Scientist: The target is 8-oxo-dGTP diphosphatase from Verrucomicrobiae.

Target sequence: MPSPPSTSMPVIVVCAVLLDPTDRFLAVQRPEGRSLEGFWEFPGGKIEPGESPEAALRRELKEELDLDPTHLGEFSPLAPVVHAYDFATIQLVPFLVPCRQRPSLTLLEHADHRWIAVEEADRIAWAPADLPVLEELGRVL

Starting minibinder: DFTYRDFIREMLRDIRHDLKGATPEEREALEALEALRDEQPEIEEEYSPEEAEEIYRERFNELFDRYPDFMEKHYVDFLARL

Co-folded model of the target and the binder:
């Protein structure tokens, strides 16, 4: 067990970089009435107890997007991003998910979606926690 | 970057969306956080941005002391969505 001043475990959040055959990725827009309304993000969410990161991401894609996994390739983790805040540390684990074609989806929670190239990302407002993921994509794509 | 000033407003949006059928304790905690939001114009009229931020940080700590379960849940949920 960690020492008492360091007993907080990081909260693990996963997100998906769904990449179509033309190297465009899925961005989703945050809904009205929530924090950062109208900002764009990668789909994903918190891991639940007992879940692997990949299982959590598959669950979130289904819950948020009813996403059809038929054409998804292998989930490959990208470098994790650590955001340290007062009272909590968030560890964001992005997964690169190549798709043979754009999956069918339905927006169950998000206001909108777009398939964009990394060069287009600076034209929309991004959730701040996702900005390091965009930087990594700019290096690898 | 987000400050405690930003956290107060944005966190309330998430809480109001998520909290359905609040218990009396949850309602009391929510009202305390809303009161802090409502004090922001007066605080910001009297204090510099740096001083106001320290006041907000101190007020957040007091809310954590008074409503620890409520604040830990909702602050962590909020941070995970940033």
């Amino acid at each position: 067990m960690p020492s008492p001043p360091s007993t907080s475990m990081p909260v693990i959040v996963v997100c998906a970089v769904l990449l179509d055959p033309t190297d465009r990725f899925l961005a989703v827009q945050r809904p009205e009435g929530r924090s950062l309304e109208g900002f764009w993000e990668f789909p994903g969410g918190k891991i639940e107890p007992g879940e692997s990161p990949e299982a959590a991401l598959r669950r979130e894609l289904k819950e948020e997007l009813d996403l059809d996994p038929t054409h998804l390739g292998e989930f490959s983790p990208l470098a994790p991003v650590v955001h340290a805040y007062d009272f909590a540390t968030i560890q964001l684990v992005p997964f690169l998910v190549p798709c043979r074609q754009r999956p069918s989806l339905t927006l169950l929670e998000h206001a909108d979606h777009r398939w964009i190239a990394v060069e287009e990302a600076d034209r929309i407002a991004w959730a701040p926690a996702d900005l390091p993921v965009l930087e990594e994509l700019g290096r690898v794509l | 970057d987000f400050t405690y000033r930003d956290f107060i407003r944005e966190m309330l949006r998430d809480i109001r969306h998520d909290l359905k059928g609040a218990t009396p304790e949850e309602r009391e905690a929510l009202e305390a956080l809303e009161a802090l939001r409502d004090e922001q114009p007066e605080i910001e009229e009297e204090y510099s941005p740096e001083e106001a931020e320290e006041i907000y940080r101190e007020r957040f700590n007091e809310l954590f002391d008074r409503y620890p379960d409520f604040m830990e849940k909702h602050y962590v949920d909020f941070l995970a969505r940033l």

Colleague: All structures and binding outcomes here are computed, with a model scoring the interface, rather than measured.

Scientist: What does R13→K do in the binder's first helix?

Colleague: It leaves predicted binding about the same, so the starting design remains the running best. Arginine lies against target R34, while lysine reaches both R34 and S35. Elsewhere, binder F7 meets target Y85, but binder L82 loses its backbone hydrogen bond to target A129. Either long, positive side chain seems to fit.

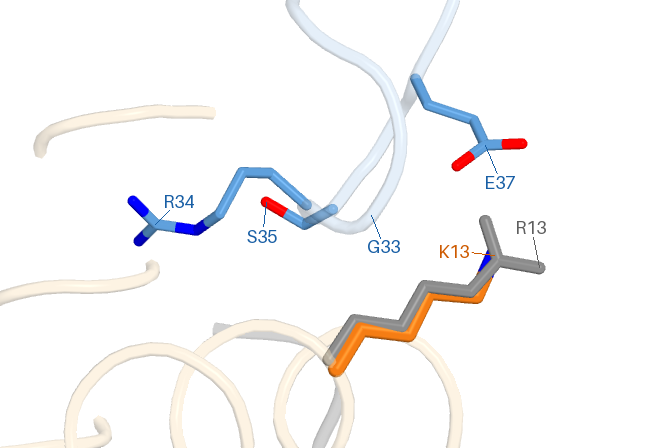
R13→K beside target R34 and S35, with the old side chain gray, the new one orange and target residues blue. In every panel, a dashed line is a polar contact in that particular model; the discussion ignores those that don't recur across predictions.

Scientist: And Y4→H with D14→L, both in that helix?

Colleague: The pair is predicted to bind far worse and is dropped. Binder Y4 had a hydrogen bond to target D86, and binder D14 had a salt bridge to target R34 and hydrogen bonds to S35. The mutant cannot be placed confidently, and this step alone cannot apportion the blame.

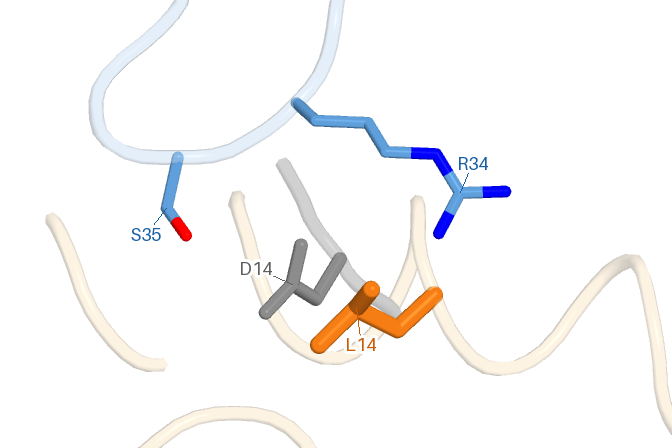
D14→L with target R34 and S35.

Scientist: What about H17→Y in helix 1, together with N61→Q in helix 3?

Colleague: That design is superior by the score and becomes the running best. Histidine touched and hydrogen-bonded to target R34. Tyrosine gives up the bond but spreads across target P31, G33 and R34. Glutamine rests on target F87, as asparagine did. Binder F60 also reaches F87, and binder R13 now hydrogen-bonds to the backbone of target R34. Broader coverage may help, though neither mutation can be credited alone.

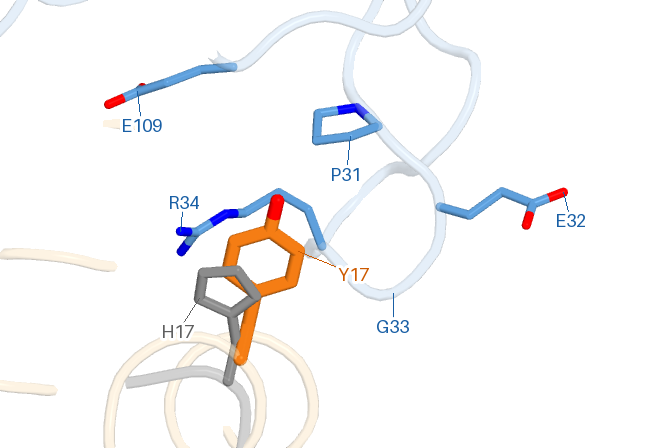
H17→Y by the target loop from P31 to R34.

Scientist: From there, what happens with Y17→D?

Colleague: It is predicted to bind worse, so tyrosine stays. Aspartate forms a salt bridge with target R34 but leaves P31 and G33, and binder R13 and Y75 lose hydrogen bonds to the target backbone. With binder D14 and D18 already pairing with R34 at the start, a ring covering the loop is probably worth more than another acid.

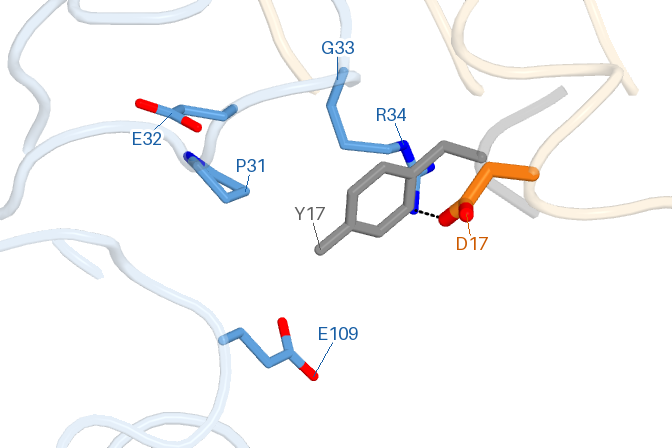
Y17→D near target P31, G33 and R34.

Scientist: How does F7→L fare, also in helix 1?

Colleague: By the score it is inferior, and it is discarded. Neither side chain touches the target consistently here, so the contacts don't explain the loss.

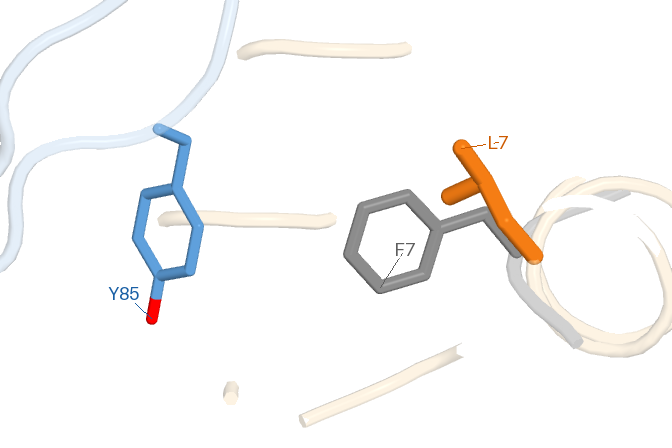
F7→L with target Y85.

Scientist: What comes of Y4→I?

Colleague: Predicted binding is better, making this the running best. Tyrosine hydrogen-bonded to target D86 and lay against D86 and F87, whereas isoleucine keeps only a contact with D86. Meanwhile, binder F7 settles on target Y85 and binder R57 on F87. The smaller side chain may let its neighbors approach more closely.

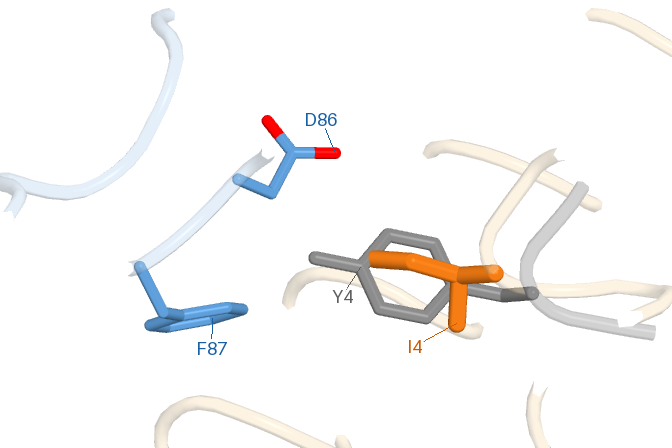
Y4→I beside target D86 and F87.

Scientist: And Y75→F, in helix 4?

Colleague: It is predicted to bind worse than the running best, which keeps Y75. Both rings touch target F87, but phenylalanine lacks the hydroxyl that bonds to the backbone of target D86. That hydrogen bond appears to matter.

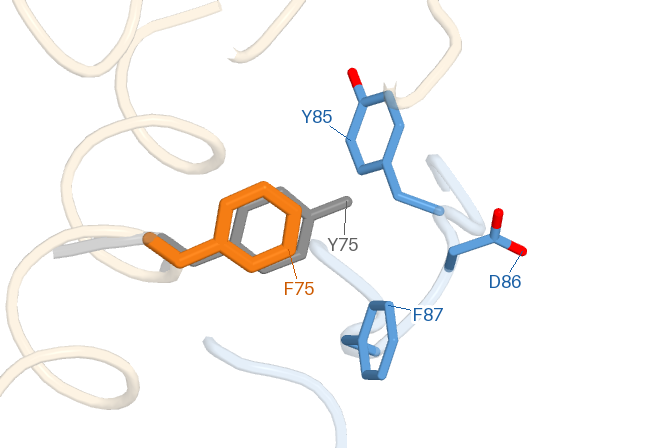
Y75→F with target Y85, D86 and F87.

Scientist: Suppose F7→L is combined with D65→A in helix 3?

Colleague: The combination is far inferior by the score and is set aside. Binder F7 now has a contact with target Y85, which leucine loses. Binder I4 comes away from target D86, and binder R57 packs less closely around D86 and F87. Position 65 has no lasting target contact either way. Losing the ring plausibly contributes, but the alanine's share is unknown.

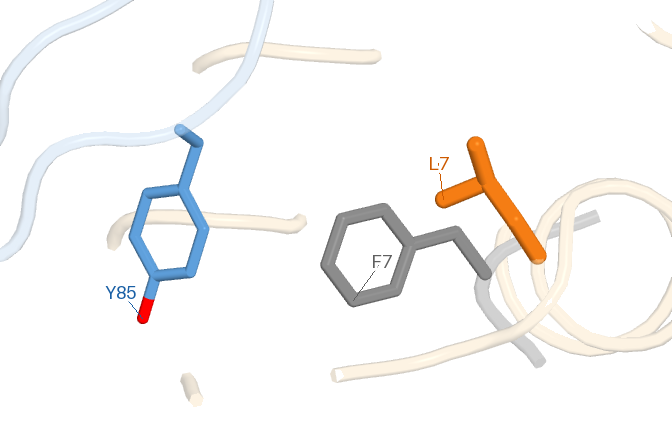
F7→L near target Y85.

Scientist: What does F64→R do in helix 3?

Colleague: Predicted binding becomes much worse, so phenylalanine stays. Arginine still touches target F87, but binder F7 leaves target Y85, and binder R57 no longer nestles against D86 and F87. A flexible, charged side chain probably suits this aromatic patch poorly.

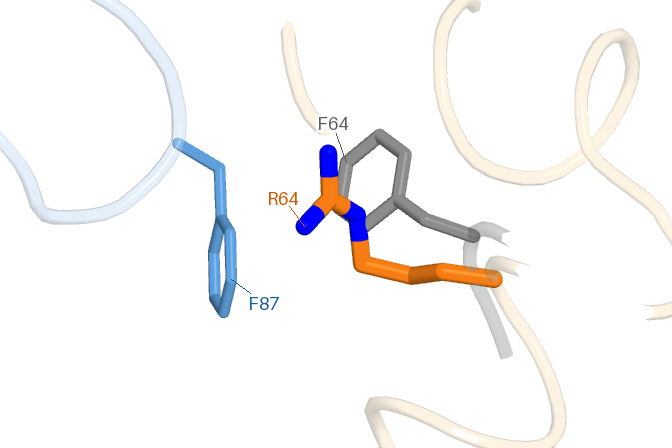
F64→R next to target F87.

Scientist: How about I4→W with D65→A?

Colleague: Together they are inferior by the score, and neither is kept. Tryptophan adds target F87 to isoleucine's contact with D86, while binder R57 loses F87. Position 65 again stays out of steady contact. The large ring may crowd R57, though the two mutations' effects can't be separated.

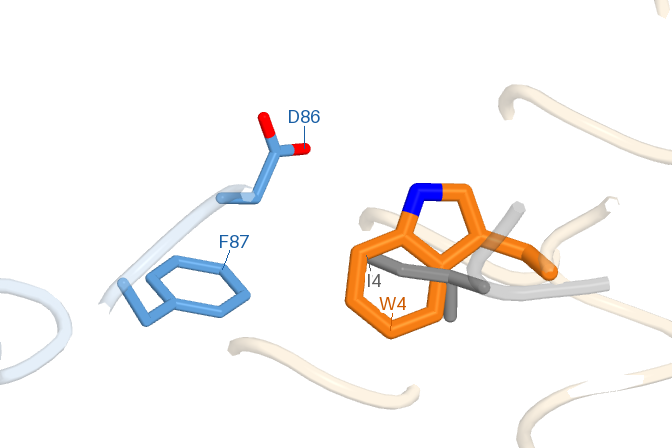
I4→W with target D86 and F87.

Scientist: And R57→E with F64→L, both in helix 3?

Colleague: This pair is predicted to bind far worse and goes no further. Binder R57 touched target P4, D86 and F87, with a salt bridge to D86, and binder F64 lay on F87. Neither replacement holds a target contact, and binder I4 and Q61 lose theirs too. Glutamate could repel D86, and leucine may be too short to reach F87, so either could be responsible.

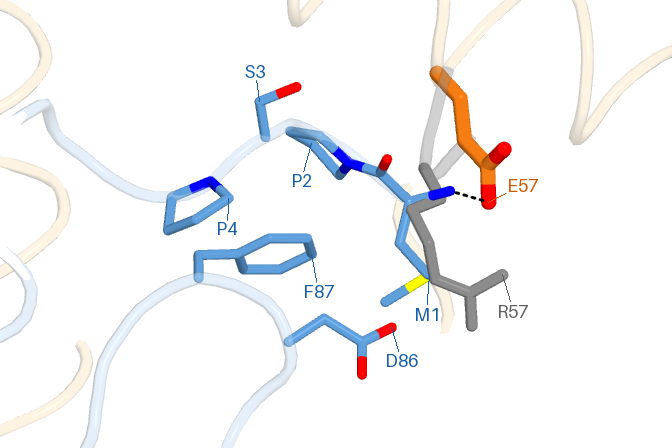
R57→E near target P4, D86 and F87.

Scientist: What about D14→L by itself?

Colleague: It is far inferior by the score, so aspartate stays. No reliable bound arrangement emerges. Leucine can supply neither the salt bridge to target R34 nor the hydrogen bonds to the side chain and backbone of target S35. That suggests D14 is an anchor, and its loss could suffice to explain the earlier result with Y4→H.

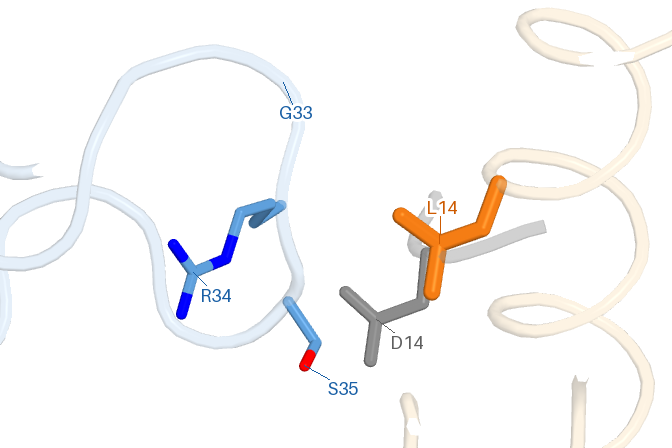
D14→L with target G33, R34 and S35.

Scientist: What does F2→L do, in the binder's opening loop?

Colleague: The score is essentially unchanged, and so is the running best. Phenylalanine only grazes target L36, while leucine meets target P128 instead. This looks like an exchange of one minor hydrophobic contact for another.

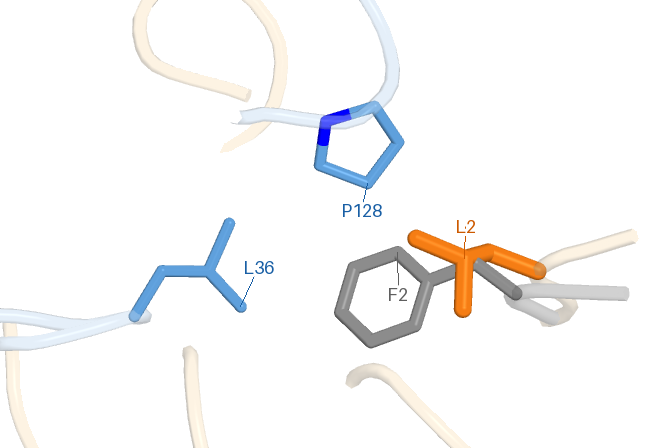
F2→L with target L36 and P128.

Scientist: And R57→K?

Colleague: It is predicted to bind about as well, and the running best retains arginine. Lysine lets go of target P4 and F87 but preserves the contact and salt bridge with D86. The positive charge seems to be what counts most.

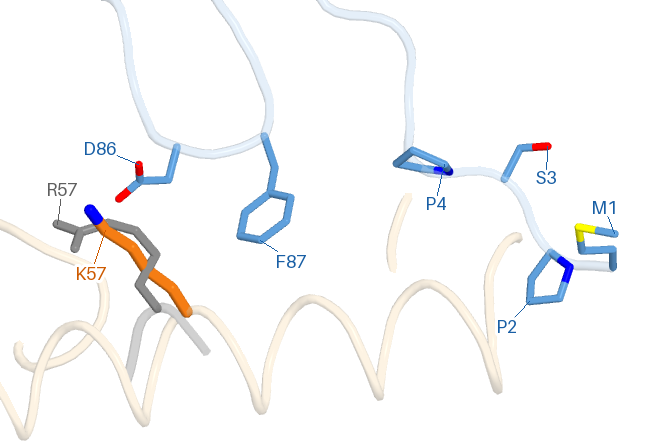
R57→K near target P4, D86 and F87.

Scientist: What about R57→Y?

Colleague: Tyrosine is predicted to bind worse and is not adopted. It still touches target D86 and F87, but loses P4 and the salt bridge. Since lysine lost P4 without penalty, the missing charge is the likelier cause.

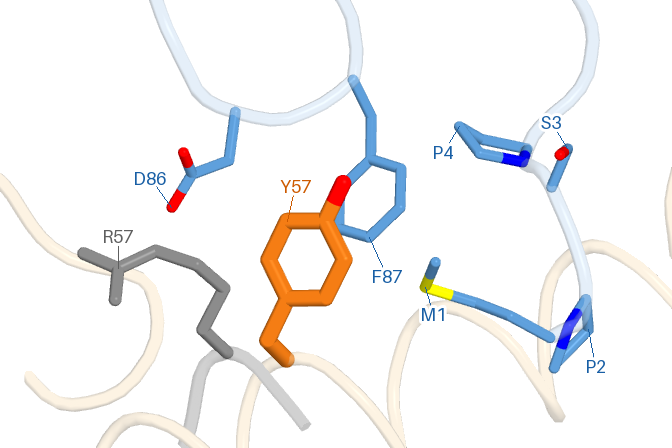
R57→Y near target P4, D86 and F87.

Scientist: How does E54→P in helix 3 fare with A80→L in helix 4?

Colleague: The pair is far inferior by the score and is left out. Leucine extends alanine's contact with target K46 to V13 and I90, but binder I4 and F7 lose target D86 and Y85. Position 54 has no regular target contact before or after. Proline may disturb its helix, or leucine's bulk may shift the binder, and this step can't tell which.

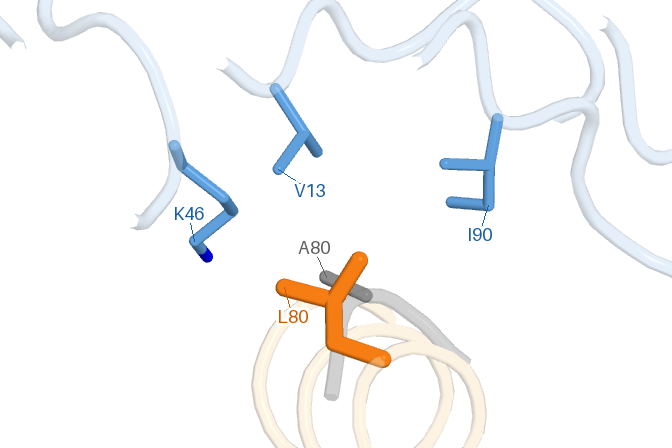
A80→L among target V13, K46 and I90.

Scientist: Which design is best overall?

Colleague: The one carrying Y4→I, H17→Y and N61→Q. It is predicted to bind far better than the start, with a confidently modelled interface.

Final sequence: DFTIRDFIREMLRDIRYDLKGATPEEREALEALEALRDEQPEIEEEYSPEEAEEIYRERFQELFDRYPDFMEKHYVDFLARL

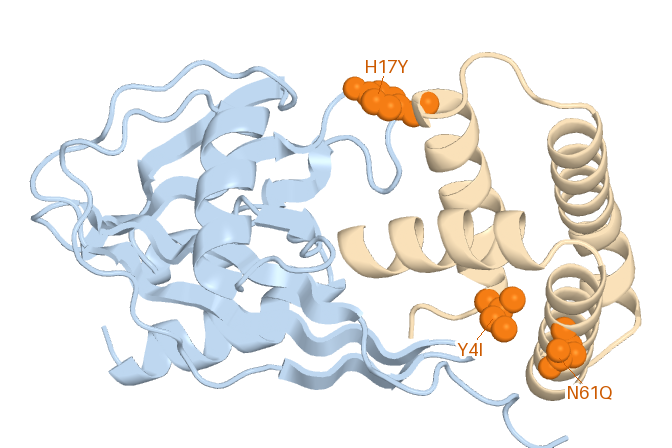
The final complex, with the target pale blue, the binder pale orange and side chains that differ from the start as orange spheres.

Scientist: So what does this target want from a binder?

Colleague: The predictions favor gripping two patches. At the target's P31 to S35 loop, they favor aspartate at binder position 14 to engage R34 and S35, and tyrosine at 17 to cover the loop. Around target Y85, D86 and F87, they favor a positive side chain at binder position 57, phenylalanine at 7 and 64, tyrosine with its hydroxyl at 75, and the smaller isoleucine over tyrosine at 4. Binder Q61 also meets F87, though its own contribution is unresolved, and positions 2 and 13 tolerate conservative swaps.

They argue against leucine at binder position 7 or 14, aspartate at 17, arginine at 64, and removing the charge at 57 or the hydroxyl at 75. Extra bulk at 4 or 80 and proline at 54 also warrant caution, although each appears only alongside another mutation.